# A nanobody on the strands of a NIL domain

The surface that this nanobody covered on its target, a NIL domain-containing protein, was built almost entirely from β-strands. It offered a patch of isoleucine, methionine and aromatic side chains, along with serines, glutamates and an arginine able to form hydrogen bonds. All structures and binding effects described here came from computation rather than measurement.

Target sequence: MTTKDVELIIPGDLKSEPIFYYIIKHFDVIPNIKEASFSTEMGWAIVRFEGKDEELKRMFKFLEEKSVRINFR

Starting nanobody: DVQLVESGGGLVQAGGSLRLSCAASGFTFSNSTSYWGRQAPGKGREWVSGIFPNGGNTAYAKSVKGRFTISRDNAKNTLYLQMNNLKPEDTALYYCARRDEYAPGGVYWGQGTQVTVSS

The two are predicted to dock like this:
Amino acid sequence: MTTKDVELIIPGDLKSEPIFYYIIKHFDVIPNIKEASFSTEMGWAIVRFEGKDEELKRMFKFLEEKSVRINFR
Amino acid sequence: DVQLVESGGGLVQAGGSLRLSCAASGFTFSNSTSYWGRQAPGKGREWVSGIFPNGGNTAYAKSVKGRFTISRDNAKNTLYLQMNNLKPEDTALYYCARRDEYAPGGVYWGQGTQVTVSS
């Protein structure tokens, strides 16, 4: 099990999509939101993800495909 | 002390361009994600754009994507917003911002620079 702290910049288009629901339902990872701020057309979050390395990589690729920008810490 | 000082605002006709600058001091700018936000009269603040510390990975509000470009010069501790094809709805007080766990709401905002776009 690996823990990754990441910074996300989330496009406003994803506000209408349950992105964290999809993460929990489709990936064996545990997200812990440390900080977040959203407005109508953009947001950001600091999230600690815990999971197996393969699951984390698969999840991050999914987020990038959804145009979520990720800064790995 | 942390300071964020915006400049470059002004009055411009629709279709015009402006470049905003934000001078940063009192923290390690090169390690910080930086943001532009704006507040139109009678509305809440909204995020406009963000940029990660290395100058890669940028994001934009949908209403400005393709017209605005965020950039940074870490050597000069300066954040920029190039605004092209300006529209009256872009009229707002523009702020640069950073995350700050000690600030109210977790965000430190500059004082802002006014952008007014006339028809």
């Amino acid at each position: 099990m690996t823990t990754k702290d990441v910074e996300l910049i989330i496009p406003g288009d994803l506000k209408s999509e349950p992105i964290f629901y999809y993460i929990i339902k489709h990936f064996d990872v545990i997200p812990n939101i440390k900080e977040a701020s959203f407005s109508t057309e953009m947001g950001w979050a600091i999230v600690r993800f815990e999971g197996k390395d393969e699951e984390l990589k698969r999840m991050f690729k999914f987020l990038e495909e959804k145009s979520v920008r990720i800064n790995f810490r | 002390d942390v300071q964020l000082v915006e400049s470059g605002g002004g009055l411009v006709q629709a279709g015009g361009s402006l470049r905003l600058s934000c001078a940063a001091s009192g923290f390690t700018f090169s390690n910080s994600t930086s943001y532009w936000g704006r507040q139109a009269p009678g509305k809440g603040r909204e995020w406009v754009s963000g940029i990660f510390p290395n100058g890669g990975n940028t994001a934009y509000a949908k209403s400005v994507k393709g017209r605005f470009t965020i950039s940074r010069d870490n050597a000069k501790n300066t954040l920029y917003l190039q605004m092209n094809n300006l529209k009256p709805e872009d009229t707002a007080l523009y702020y640069c911002a950073r995350r700050d766990e000690y600030a109210p709401g977790g965000v430190y905002w500059g004082q802002g620079t006014q952008v007014t776009v006339s028809s």

Residues are numbered sequentially along each chain, not by an antibody scheme. Each candidate carried one replacement in the nanobody and was compared with the template, meaning the best design up to that point.

## CDR2 against the target's strands

The first candidate carried Phe52Leu, in the binding loop CDR2, and computed binding went down sharply. Phe52 had rested against the target's Glu7, Ile9, Arg69, Ile70 and Asn71, whereas the leucine variant could not be placed on the target with confidence. Leucine is also hydrophobic, so the loss suggested that the size and flat shape of the phenyl ring mattered.

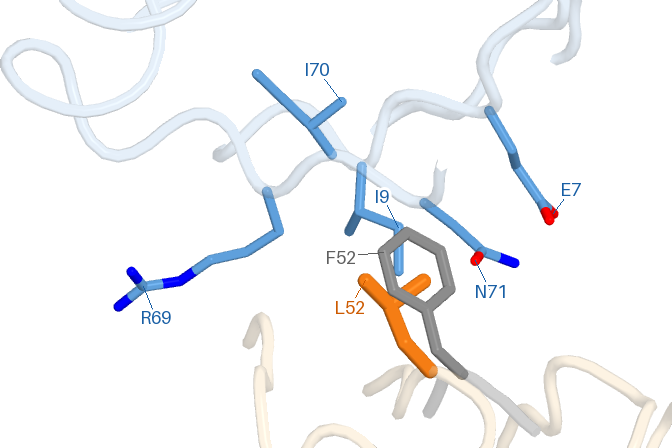
Phe52Leu, with the old side chain in gray, the new one in orange, and target Glu7, Ile9, Arg69, Ile70 and Asn71 in blue. Throughout, dashed lines are the polar contacts of just the one model drawn; the text goes by what most predictions agree on, which may be fewer bonds.

With Phe52Ala, the modelled interaction got much weaker. No reliable binding arrangement emerged, probably because a methyl group could not span the surface that the ring had covered. The template kept Phe52.

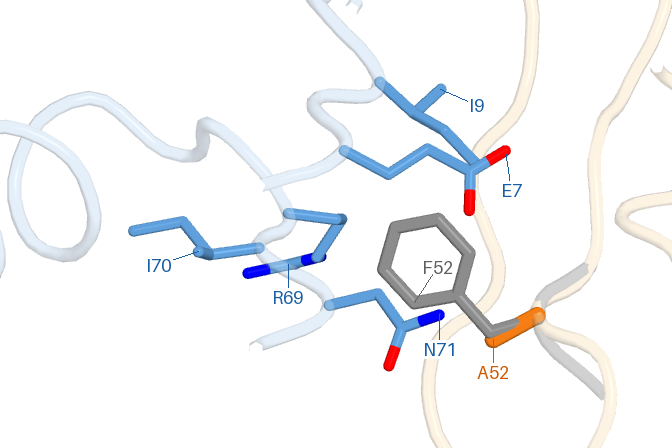
Phe52Ala, overlaid on the template's pose, with target Glu7, Ile9, Arg69, Ile70 and Asn71.

## Around CDR1 and CDR2

Ser34Met, in CDR1, was predicted to stabilize the complex, and this candidate became the template. Neither serine nor methionine touched the target consistently, so the contacts did not explain the gain. This position usually points into an antibody domain's core, where methionine may have supported the loop bearing the binder's interface residues Thr33 and Tyr35.

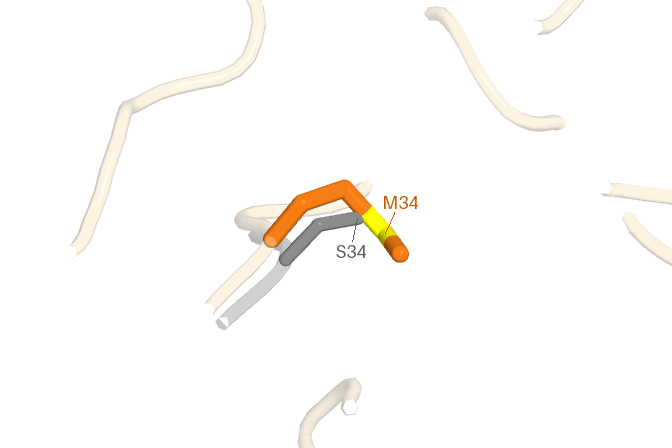
Ser34Met, with no target residue near enough to be drawn.

Next door, Tyr35His lowered computed binding steeply. In the template, Tyr35 had lain against target Ile9, Met42 and Trp44 and formed a hydrogen bond with Glu7. Histidine left the complex poorly defined, perhaps because its smaller, more polar ring was a poor match for that hydrophobic patch.

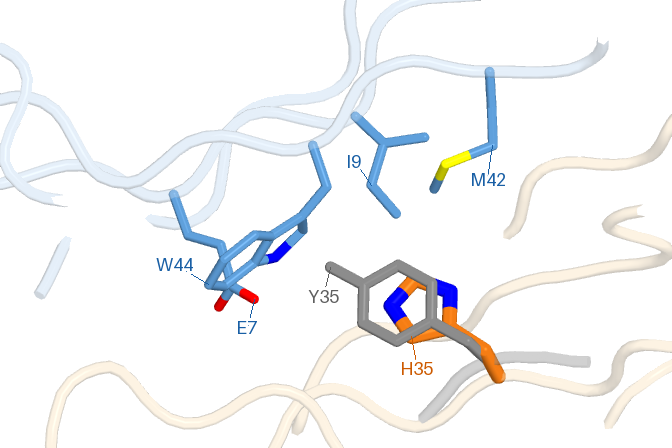
Tyr35His beside target Glu7, Ile9, Met42 and Trp44.

Back in CDR2, Phe52His was predicted to destabilize the complex severely. The phenyl ring's contacts around target Ile9 and Ile70 gave way to an uncertain placement of the binder. Histidine is flat and aromatic, so a ring alone seemed insufficient without the size and nonpolar character of phenylalanine.

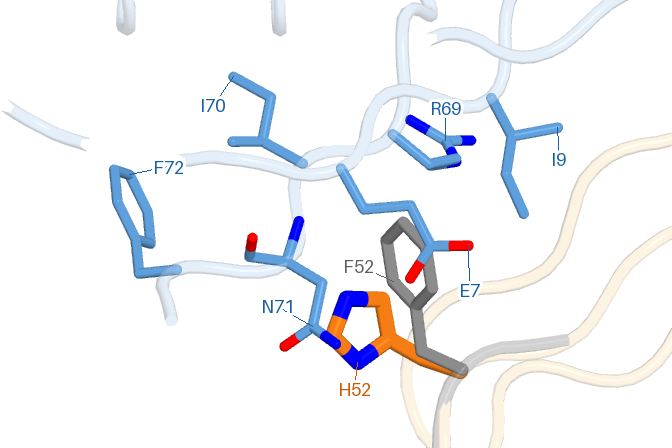
Phe52His, overlaid on the template's pose, with target Glu7, Ile9 and Arg69 through Phe72.

## The interface and its margins

The CDR3 replacement Tyr102Phe left computed binding about the same and was not carried forward. Neither ring made a lasting contact with the target, which may be why the hydroxyl was dispensable. Elsewhere, the binder's Glu46 came to rest against target Ser39, without evident benefit.

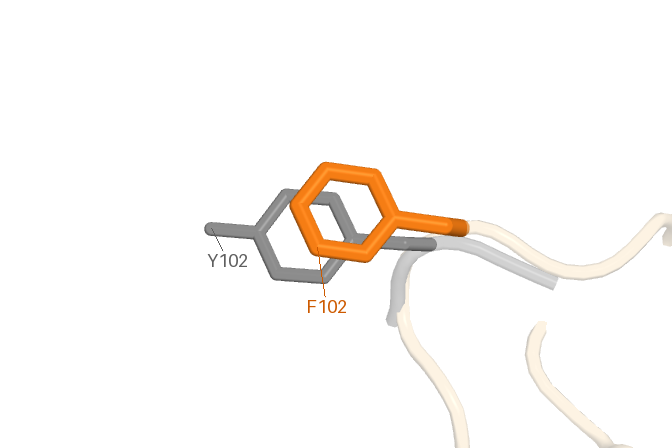
Tyr102Phe, with no target residue within drawing range.

Gly50Phe, in CDR2, made the modelled interaction far weaker. Glycine had only grazed target Ile9 and Met42, and the variant had no dependable bound structure. Those hydrophobic neighbours might look inviting for a ring, but a glycine at an interface often marks a place with little room for a side chain, and that may have applied here.

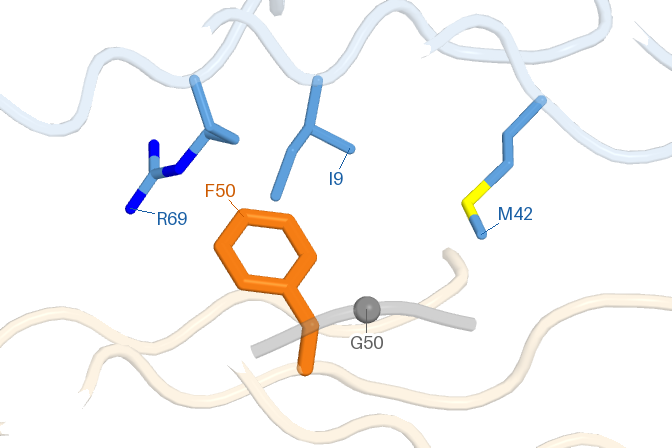
Gly50Phe near target Ile9, Met42 and Arg69.

Computed binding fell a long way with Thr33Asn in CDR1. Threonine had both leaned on target Glu7 and hydrogen-bonded to it, while asparagine gave no trustworthy model of the complex. An amide can also donate hydrogen bonds, so the reach and branched shape of threonine probably counted as well as its polarity.

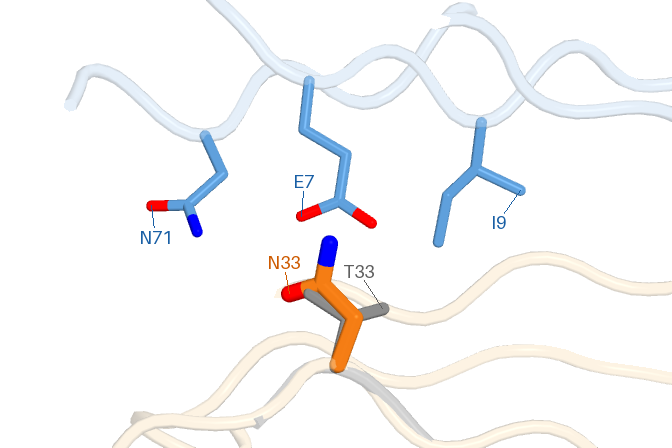
Thr33Asn, overlaid on the template's pose, with target Glu7, Ile9 and Asn71.

The candidate with Tyr35Ser showed a much weaker modelled interaction, and its position on the target was unresolved. Serine kept a hydroxyl, but presumably held it too close to the backbone to reach target Glu7. It also had no ring to cover Ile9, Met42 and Trp44 as tyrosine had.

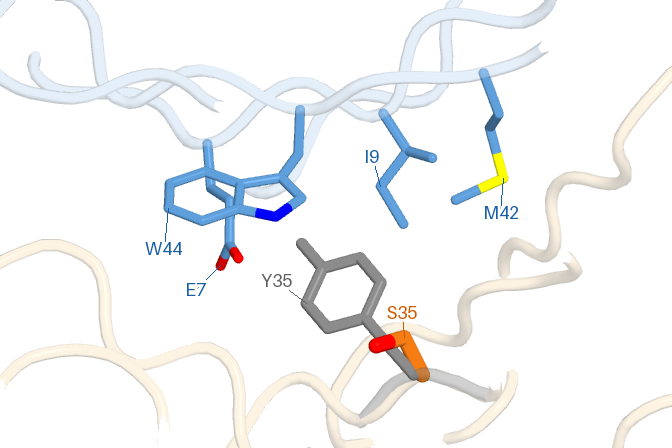
Tyr35Ser, overlaid on the template's pose, with target Glu7, Ile9, Met42 and Trp44.

## CDR3 and the neighbouring loops

Arg99Glu reversed a charge in CDR3 and was predicted to destabilize the complex greatly. Arginine had formed a salt bridge with target Glu35 and lain along Trp44 and Ile46, although it also sat near the target's positive Arg73. Glutamate yielded no credible bound arrangement. Trading attraction to Glu35 for repulsion, with a shorter side chain for packing, likely outweighed any relief near Arg73.

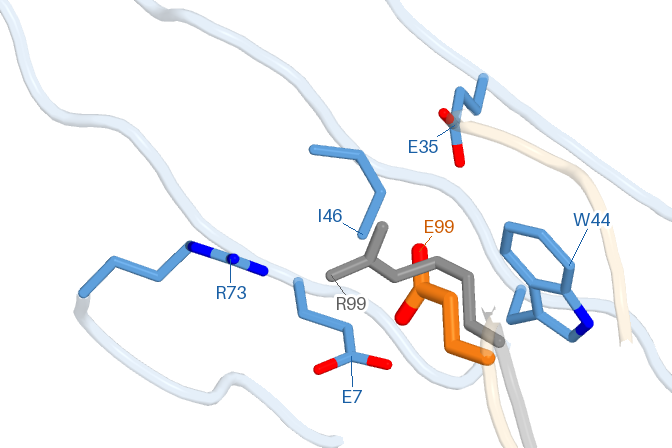
Arg99Glu, overlaid on the template's pose, with target Glu7, Glu35, Trp44, Ile46 and Arg73.

Further along CDR3, Gly106Gln sent computed binding far down. Glycine had made only glancing contact with target Trp44, and the variant's contacts could not be assigned reliably. So light a touch did not explain the loss, though glutamine may have crowded the loop or disfavored a backbone shape open to glycine.

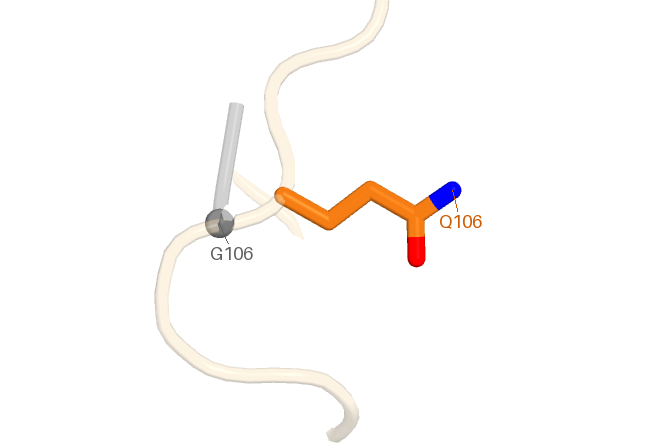
Gly106Gln, with no target residue close enough to appear.

When CDR2 received Pro53His, the modelled interaction weakened greatly. Proline had just brushed target Asn71, and with histidine the binder's placement became doubtful. One possibility was that the rigid proline helped position the binder's adjacent Phe52, and another was that histidine was simply too bulky.

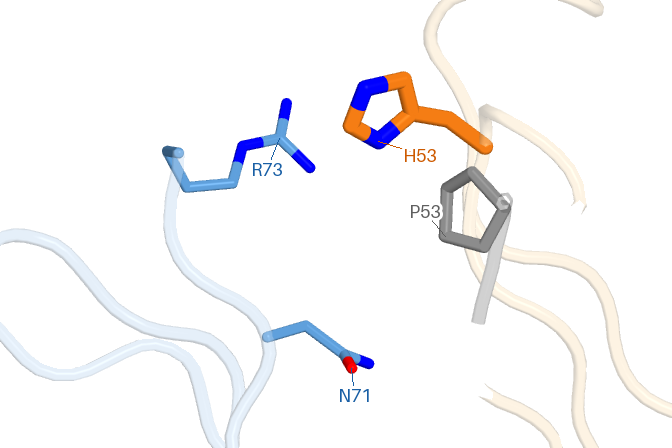
Pro53His near target Asn71 and Arg73.

Glu101Leu, in CDR3, brought a large drop in computed binding. Glu101 had sat close to the like-charged target Glu35, yet removing that apparent repulsion left no well-defined complex. The contacts offered no explanation, a reminder that one unfavorable-looking pair does not describe a residue's whole role.

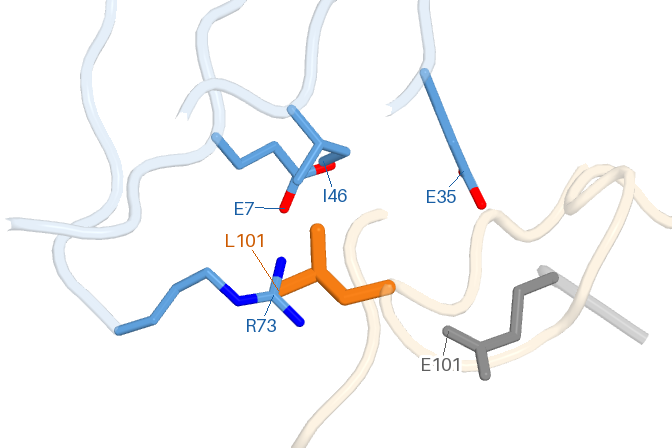
Glu101Leu, overlaid on the template's pose, with target Glu7, Glu35, Ile46 and Arg73.

In CDR1, Tyr35Trp was predicted to make the complex far less stable. Tyrosine's fit against target Ile9, Met42 and Trp44 was replaced by no convincing arrangement. Tryptophan is larger and lacks the hydroxyl that had reached Glu7. Taken with histidine and serine, it suggested a site closely matched to the dimensions of tyrosine.

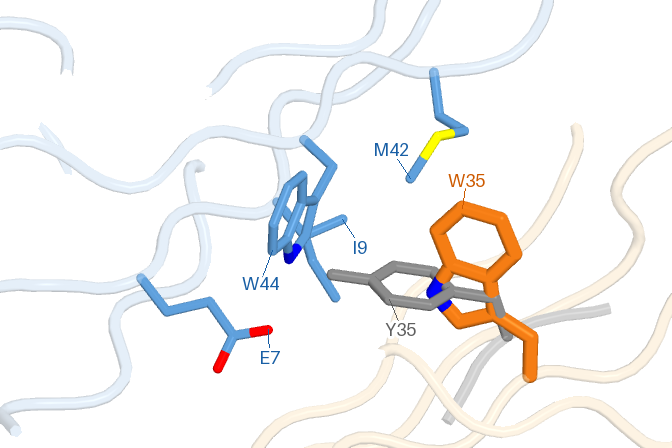
Tyr35Trp beside target Glu7, Ile9, Met42 and Trp44.

## The CDR2 backbone beside target Arg69

Thr58Lys was made on a template that still carried only Ser34Met, and computed binding went down. Lysine kept the backbone hydrogen bond that threonine had made to target Arg69, and the binder's Arg99 no longer lay close to target Arg73. Neither observation accounted for the decline, although the flexible lysine may have held the local backbone less firmly than the branched threonine.

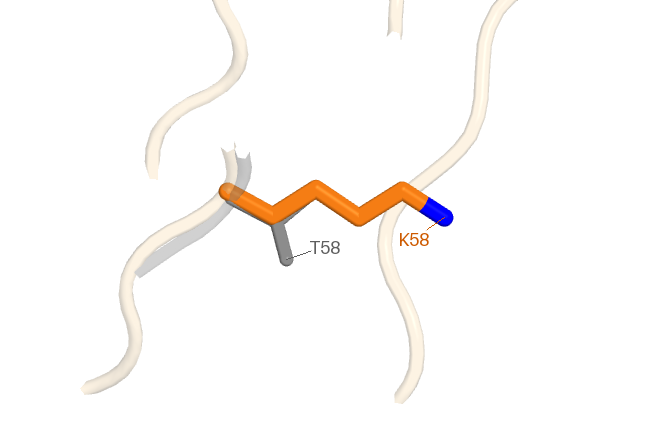
Thr58Lys, with no target residue near enough to be shown.

With Thr58Pro, the modelled interaction got stronger, and the replacement was kept. Proline preserved the backbone hydrogen bond to target Arg69, which it can accept through its carbonyl despite lacking an amide hydrogen. The binder's neighbouring Asn57 also gained backbone and side-chain hydrogen bonds to Arg69. Proline may therefore have fixed this segment in a shape suited to the arginine.

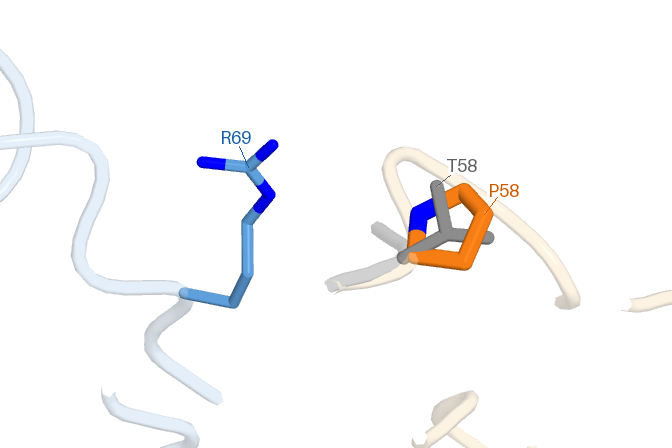
Thr58Pro beside target Arg69.

## The interface as a whole

The best design combined Ser34Met and Thr58Pro. Its computed binding was far stronger than that of the starting nanobody, and its interface was predicted with confidence.

Final nanobody: DVQLVESGGGLVQAGGSLRLSCAASGFTFSNSTMYWGRQAPGKGREWVSGIFPNGGNPAYAKSVKGRFTISRDNAKNTLYLQMNNLKPEDTALYYCARRDEYAPGGVYWGQGTQVTVSS

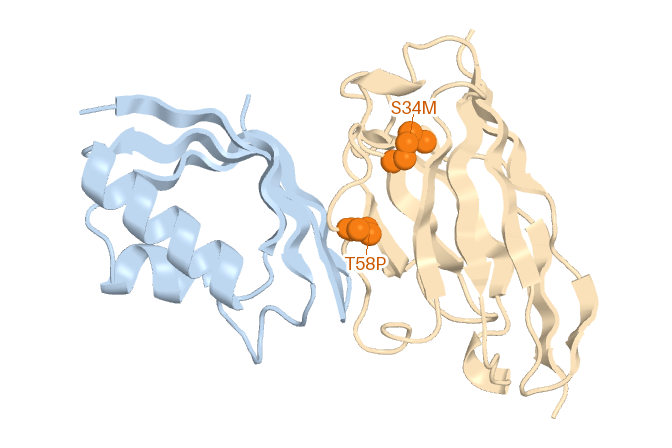
The final complex, with the target in pale blue, the binder in pale orange, and the side chains from Ser34Met and Thr58Pro as orange spheres.

The predictions favored closely fitted aromatic residues on this target: phenylalanine at binder position 52 against target Ile9 and Arg69 through Asn71, and tyrosine at 35 against Ile9, Met42 and Trp44. Around them, they favored threonine at 33 to hydrogen-bond with target Glu7 and arginine at 99 to pair with target Glu35. The binder's framework also took part, with Trp47 on the target strand around Ser37 and Ser63 hydrogen-bonded to target Glu41, though neither position was varied.

Away from direct side-chain contact, the predictions preferred methionine at 34 and proline at 58, plausibly as structural support. They argued against resizing the rings at 35 and 52 or making them more polar, lengthening the side chain at 33, reversing the charge at 99, and putting lysine at 58. They also disfavored bulky replacements for Gly50, Pro53 and Gly106, and leucine in place of Glu101, however little those residues appeared to offer the target.